Interviewer: The target is a MarR family transcriptional regulator from Bacillales.

Target sequence: MVEEDHIHQVVRSFREVNRVLYLITREEADKLDLTMMQLFVLQSLKKKPDISLGELADLVQVGNSTMSGIVERLVKLGLITRQRSETDRRSLVMRLTPEGEEKQQATYILFKERLSPLLEIPEDDLNRLLQLHDQILHKIKIKGE

Starting binder: MSLYEIAKNSDDEEEREDAKEIIRMNFAFLFLIYLFASNSGSESSKEDEEYALKRLRATFKALELIFKEDEEEQ

Predicted complex (target, then binder):
């Protein structure tokens, strides 16, 4: 009885943390007036500028029609531009505008600051938490790993 | 029945919406991994970045479902 309560408490704790992270992510995306997918696209173009629509769609694993809608919205917002490729002048490539660069950086800072209360936990306790996660993975390891 | 099939095809509205919420939660988690890993320069962060992208491929139909709904609300 008591042992089963601890197993349920551990499983519930993981779910609750994951749910809080989701709610935080949704709230912060709303503050930026962008969807999570739009934020993901901005971050992707930061990492890999000057790629085509097809390349971007493949990177984030959505269809070209879906990505075209995302890109159109971000272009109208002034956060990305389409330019003719220097290596293939018949293709269009996309990159962040200066405003898009600012928005992406603001996104990272906003999320980092929102999660910064985790750092108020003493460093030794955070390290212990990470060690306990490793122990959990070892104890309930999937066979053959 | 997969989360995608439940979210799209279940006859029970509450079950459909619950499935969509789970899909959104999974995407939010992958987004956070990707965001922090992509803004780091470390080699271990590149592994996390690739993990996030690989998981997105496994769920692309579900992501397109919730993406279409999110774009329609804008």
């Amino acid at each position: 009885m008591v042992e089963e309560d601890h197993i349920h408490q551990v499983v519930r704790s993981f779910r609750e943390v994951n749910r809080v992270l989701y709610l935080i992510t949704r709230e912060e995306a709303d503050k930026l007036d962008l969807t999570m997918m739009q934020l993901f696209v901005l971050q992707s173009l930061k990492k890999k500028p000057d790629i085509s629509l097809g390349e971007l769609a493949d990177l984030v694993q959505v269809g070209n029609s879906t990505m075209s809608g995302i890109v159109e919205r971000l272009v109208k917002l002034g956060l990305i531009t389409r330019q003719r490729s220097e290596t293939d002048r018949r293709s269009l490539v996309m990159r962040l505008t200066p405003e898009g660069e600012e928005k992406q950086q603001a996104t990272y800072i906003l999320f980092k600051e929102r999660l910064s209360p985790l750092l108020e936990i003493p460093e030794d306790d955070l390290n212990r938490l990470l060690q306990l996660h490793d122990q959990i993975l070892h104890k309930i390891k999937i066979k053959g790993e | 029945m997969s989360l995608y099939e439940i979210a799209k095809n279940s006859d029970d509205e509450e079950e459909r919406e619950d499935a969509k919420e789970i899909i959104r939660m999974n995407f939010a988690f992958l987004f956070l991994i990707y965001l922090f890993a992509s803004n780091s320069g470390s080699e271990s962060s590149k592994e996390d970045e690739e993990y996030a992208l690989k998981r997105l491929r496994a769920t692309f139909k579900a992501l397109e479902l919730i993406f279409k709904e999110d774009e329609e609300e804008q």

Designer: However believable, every structure and binding effect here is computed rather than measured.

Interviewer: What does the binder mutation L35Q do? This second-helix leucine lies against the target's Q43, Y108 and F111.

Designer: Predicted affinity falls, so it is dropped. Glutamine hydrogen-bonds to Q43 and keeps F111 but loses Y108. A polar amide probably suits this aromatic patch less than leucine does.

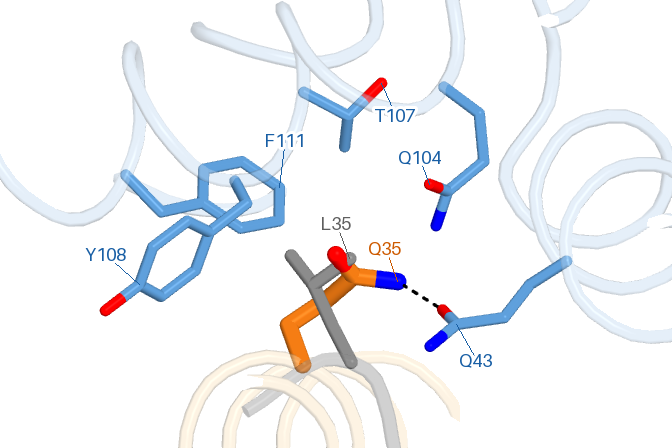
L35Q near target Q43, Y108 and F111, with the old side chain gray, the new one orange and target residues blue. The close-ups each come from a single predicted structure, whose polar contacts are dashed; the description keeps to bonds found in a majority of the models.

Interviewer: And F31H+F67H? F31 touches target T25, L39, F40 and F111, while F67, in the binder's third helix, touches M37.

Designer: This is a poorer predicted binder than the starting design, which stays. H31 retains only L39 and F40, and H67 shifts to T35. Reduced hydrophobic contact may contribute, but either mutation could be responsible.

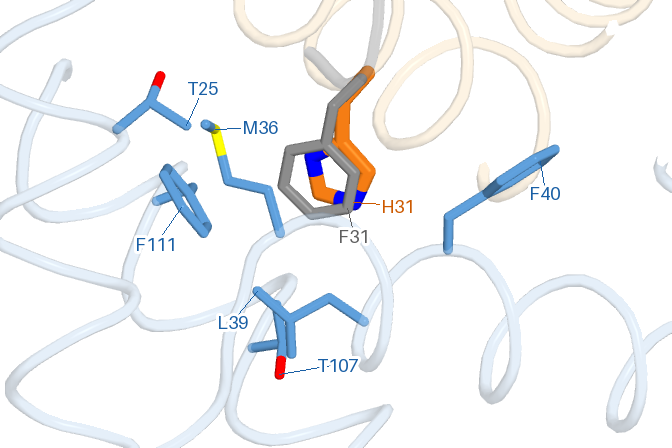
F31H with target T25, L39, F40 and F111.

Interviewer: In A28Y+E64R, the alanine sits against target Y22, T25 and M36. The glutamate touches V62 and hydrogen-bonds to the G63 backbone.

Designer: The modelled interface deteriorates, and neither is kept. Y28 adds target R26, but R64 lacks the backbone bond, and binder F27 and F31 lose some packing. The bulky tyrosine may displace its neighbors.

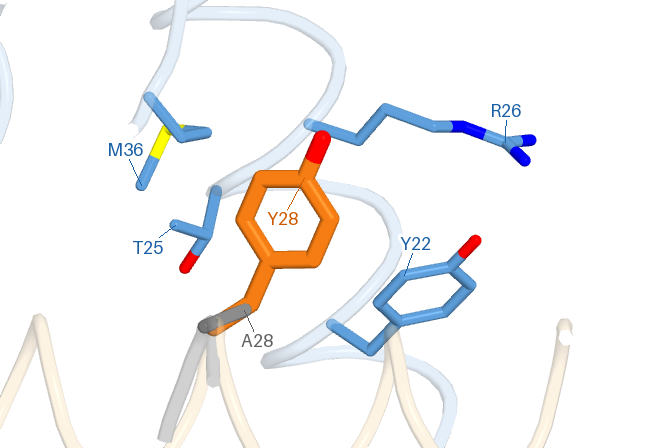
A28Y with target Y22, T25, R26 and M36.

Interviewer: What about N39E? The asparagine hydrogen-bonds to target Q43 and rests on Y108.

Designer: Predicted affinity rises, making this the best design so far. Glutamate keeps both contacts, adding a hydrogen bond to Q104 and a salt bridge to K46. Its extra length and negative charge seem well matched to this polar spot.

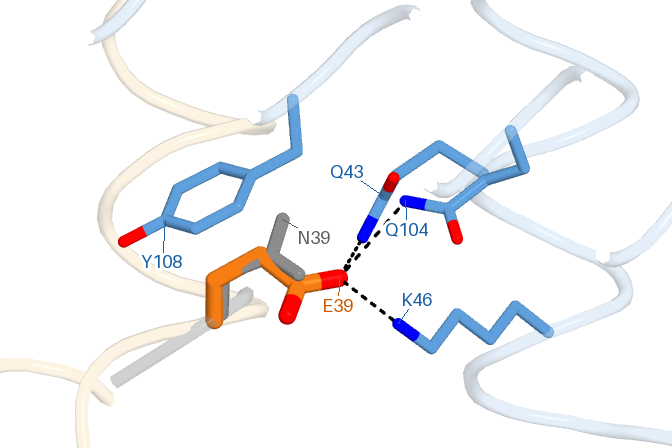
N39E with target Q43, K46, Q104 and Y108.

Interviewer: Building on that, A28G+S38E? A28 meets target Y22, T25 and M36, and S38 meets Q43.

Designer: The pair is predicted to destabilize the complex severely and is discarded. G28 only grazes T25 and M36, E38 hardly reaches K47, and binder E39 loses its bonds to Q43 and K46. Glycine may also loosen the helix, though the two effects can't be separated.

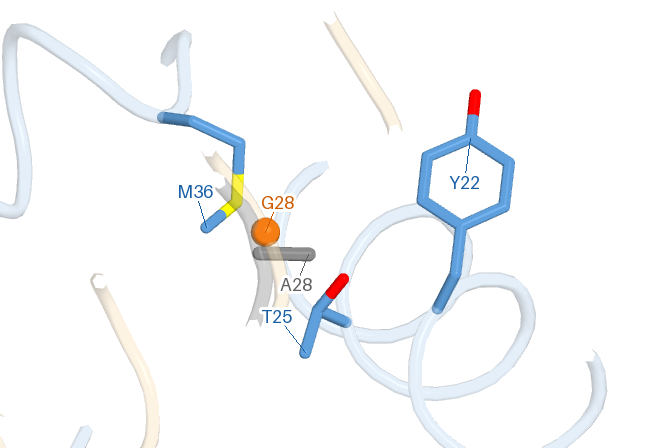
A28G with target Y22, T25 and M36.

Interviewer: Y34F+F67Y moves a hydroxyl. Y34 touches target F40 and Q43 and hydrogen-bonds to S44; F67 contacts M37 and I70.

Designer: It is a poorer predicted binder than the best design so far, so we leave it. Both rings keep their packing partners, but F34 cannot bond to S44. That loss may matter, although the tyrosine at 67 could too.

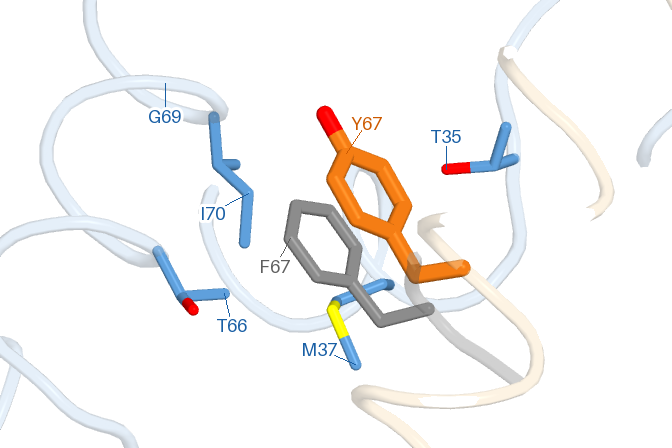
F67Y with target T35, M37 and I70.

Interviewer: How does F36L+F60A fare? F36 lies across target Y108, F111, K112 and L115, and F60 against Q61.

Designer: The modelled interface improves, and both mutations join E39 in the best design so far. L36 merely brushes Y108 and L115, A60 touches M37, and binder Y34 loses its S44 bond. Meanwhile, binder F27, F31 and L35 pick up F40, M36 and T107, respectively. Shedding bulk perhaps lets the helices settle differently, but neither mutation can be credited alone.

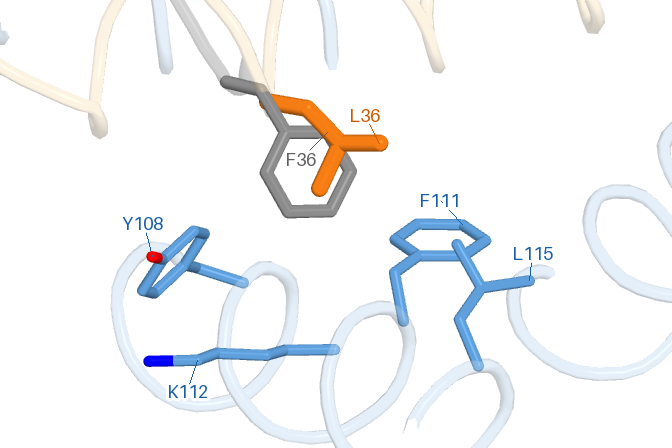
F36L with target Y108, F111, K112 and L115.

Interviewer: Then L35A+R57T? L35 now contacts target T107, Y108 and F111. R57 runs along L59, V60 and Q61, hydrogen-bonding to the D58 and L59 backbone.

Designer: Together they are predicted to be harmful and aren't retained. A35 reaches only F111. T57 touches F40, V60 and Q61 without the backbone bonds, and binder E39 loses its hydrogen bonds. Given L35Q, lost leucine packing is a plausible contributor.

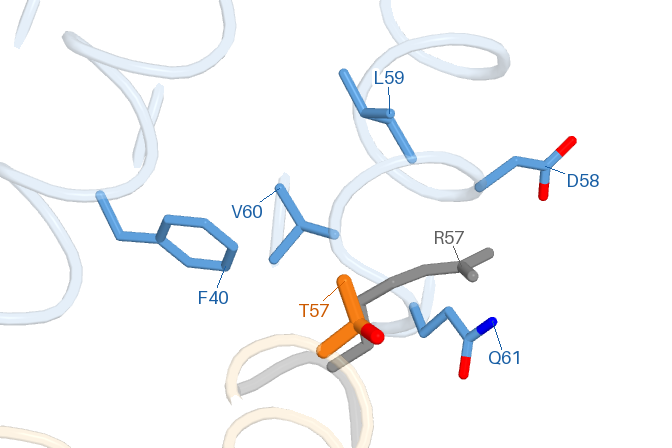
R57T with target F40, D58, L59, V60 and Q61.

Interviewer: Consider F31N+L36I. F31 currently touches target M36, L39 and F40, while L36 skims Y108 and L115.

Designer: Predicted affinity is about level, so the best design so far stands. I36 is as loosely engaged as leucine. N31 gives up F40 but hydrogen-bonds to the target's M36 backbone. That may offset lost packing, a compensation H31 didn't show.

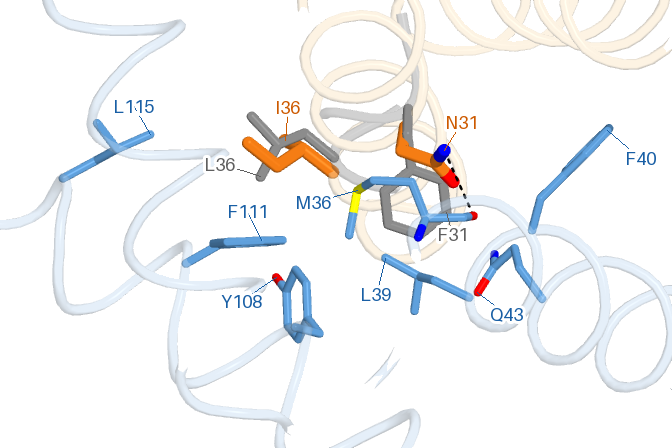
F31N+L36I with target M36, L39, F40, Y108 and L115.

Interviewer: What happens with Y34M, where the ring rests on target F40 and Q43?

Designer: Predicted affinity falls sharply, and tyrosine stays. Methionine touches the same residues, so those contacts don't explain the drop. Elsewhere, binder S38 leaves K47 and E39 loses its Q43 bond, suggesting that the rigid ring helps seat this stretch.

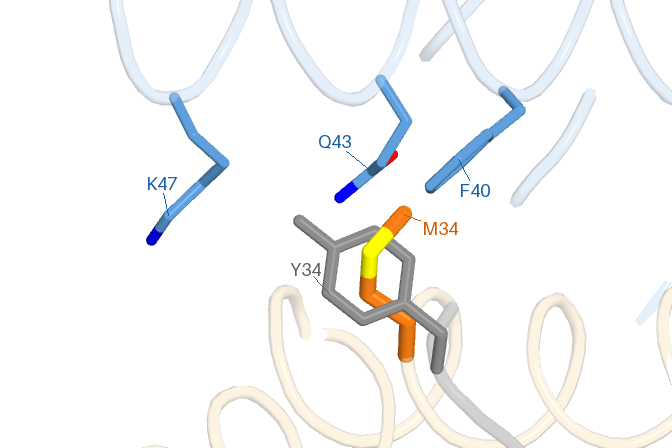
Y34M with target F40, Q43 and K47.

Interviewer: And E21Q? This second-helix glutamate hydrogen-bonds to target Y22 and forms a salt bridge with R26.

Designer: It is predicted to be harmless, but isn't adopted. Glutamine preserves the hydrogen bond and loses the salt bridge, which apparently contributes little.

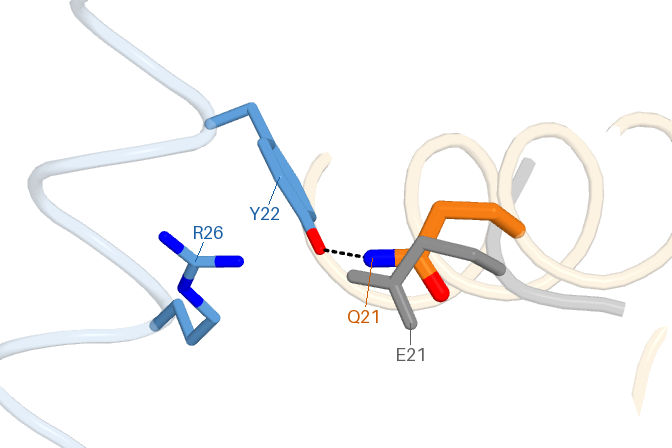
E21Q with target Y22 and R26.

Interviewer: In L32G+E39L, L32 contacts target L21, F111 and L115. E39 bonds to Q43, Q104 and K46 and touches Y108.

Designer: The result is a far poorer predicted binder and is set aside. G32 scarcely meets F111, and L39 keeps only Y108. A hydrophobic anchor and a polar network vanish together, so both losses probably count, in unknown proportions.

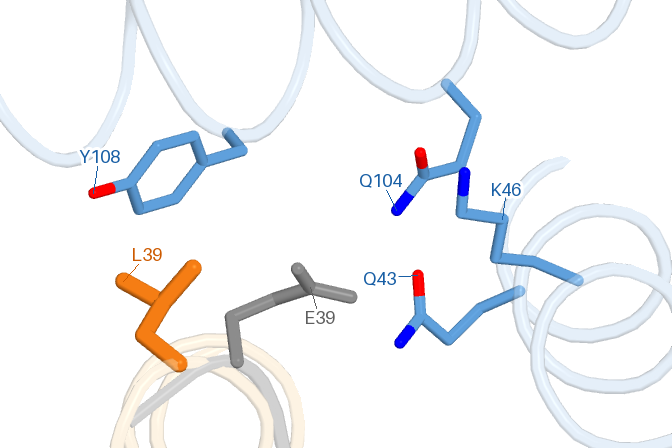
E39L with target Q43, K46, Q104 and Y108.

Interviewer: What of F29M, where the phenylalanine leans on target L21?

Designer: The modelled interface is about as good, and F29 remains. Methionine also reaches L21, so this contact seems not to require a ring.

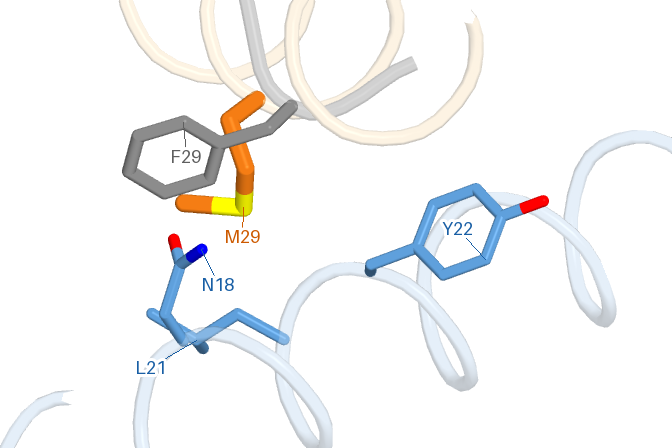
F29M with target N18, L21 and Y22.

Interviewer: How about M25D+A28S? Both old residues touch target Y22, and A28 also meets T25 and M36.

Designer: Predicted affinity hardly moves, so neither is carried forward. Both replacements keep those partners, though binder E21 loses its Y22 hydrogen bond. Serine probably fits because it is close to alanine in size.

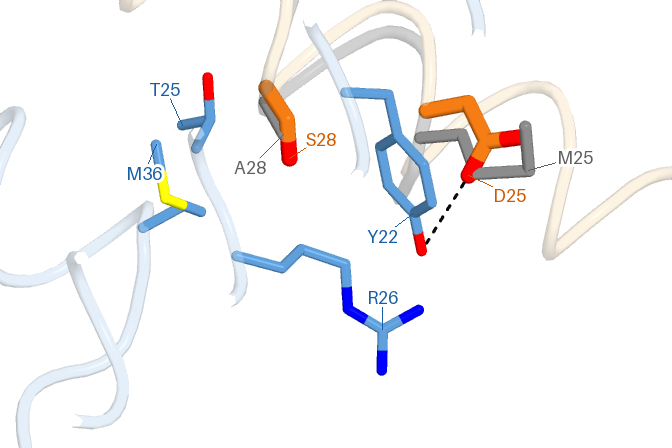
M25D+A28S with target Y22, T25, R26 and M36.

Interviewer: Take E64V+F67E. E64 touches target V62 and T66, hydrogen-bonding to T66 and the G63 backbone. F67 has no consistent target contact by now.

Designer: These are predicted to stabilize the complex, and both enter the best design so far. V64 nestles against M37 and T66. E67 hydrogen-bonds to T35 and the backbone of M36 and M37. Its carboxylate may cap the start of that target helix, where backbone NH groups lack partners, though valine's packing could also supply the gain.

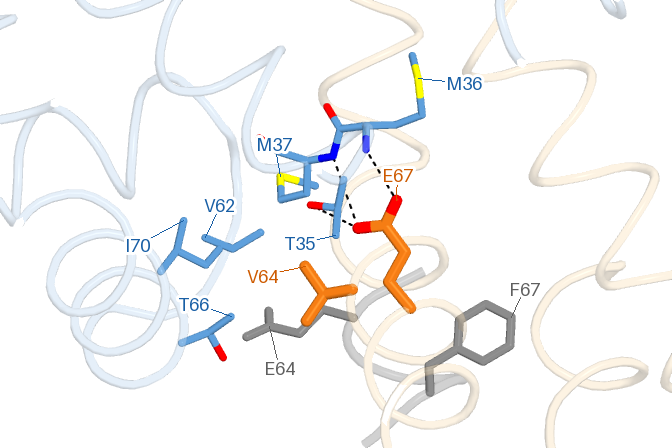
E64V+F67E, with the old binder overlaid on the new pose, near target T35, M36, M37 and T66.

Interviewer: And F27Y+A28V? F27 covers target M36, M37 and F40, while A28 now touches Y22 and T25.

Designer: Predicted affinity falls, so both are left out. V28 adds M36, but Y27 loses M37 and F40. The hydroxyl may sit awkwardly on that hydrophobic patch, or the branched valine may crowd the helix.

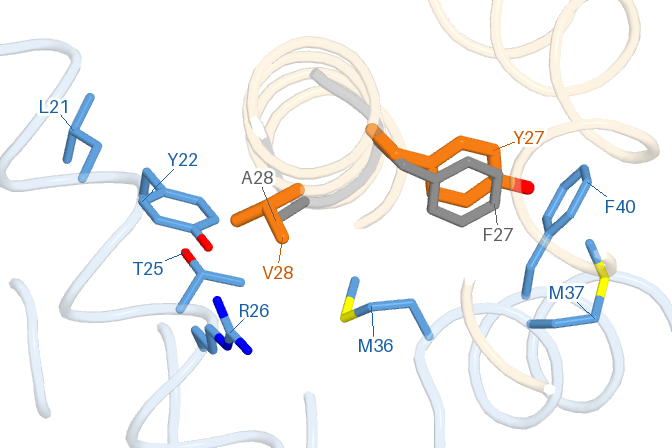
F27Y+A28V with target Y22, T25, M36, M37 and F40.

Interviewer: What does L53F+R57Q do? L53 touches target F40. R57 still follows L59, V60 and Q61, bonding to the D58 and L59 backbone.

Designer: The pair is predicted to be harmless, without earning a place. F53 adds L59, while Q57 keeps the L59 backbone bond and the Q61 contact. Extra packing may balance what arginine provided.

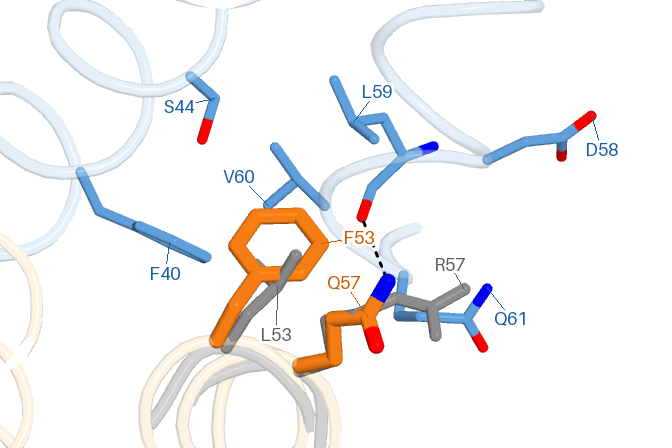
L53F+R57Q with target F40, D58, L59, V60 and Q61.

Interviewer: Which design is best overall?

Designer: The one carrying F36L+N39E+F60A+E64V+F67E. It is a far better predicted binder than the start, with a confidently modelled interface.

Its sequence: MSLYEIAKNSDDEEEREDAKEIIRMNFAFLFLIYLLASESGSESSKEDEEYALKRLRATAKALVLIEKEDEEEQ

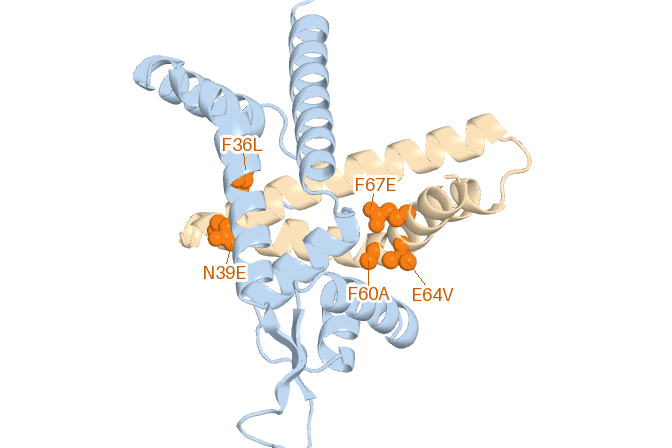
The final complex, with the target pale blue, the binder pale orange and side chains that differ from the start as orange spheres.

Interviewer: So what does this target want from a binder?

Designer: The predictions favor a hydrophobic second-helix face: F27 on target M36, M37 and F40, L32 on L21, F111 and L115, and L35 on T107, Y108 and F111. They also favor tyrosine at 34, against F40 and Q43, and a small alanine or serine at 28.

Around that core, they favor glutamate at 39, facing target Q43, K46 and Q104, and at 67, facing T35 and the neighboring backbone. Valine at 64 and smaller side chains at 36 and 60 belong to favored pairs. Binder positions 21, 25 and 29 look tolerant, and 31 and 57 accept some polar replacements.

The predictions argue against glutamine at 35 and methionine at 34. With less certainty, because the mutations came in pairs, they disfavor glycine at 28 or 32, larger residues at 28, and leucine at 39.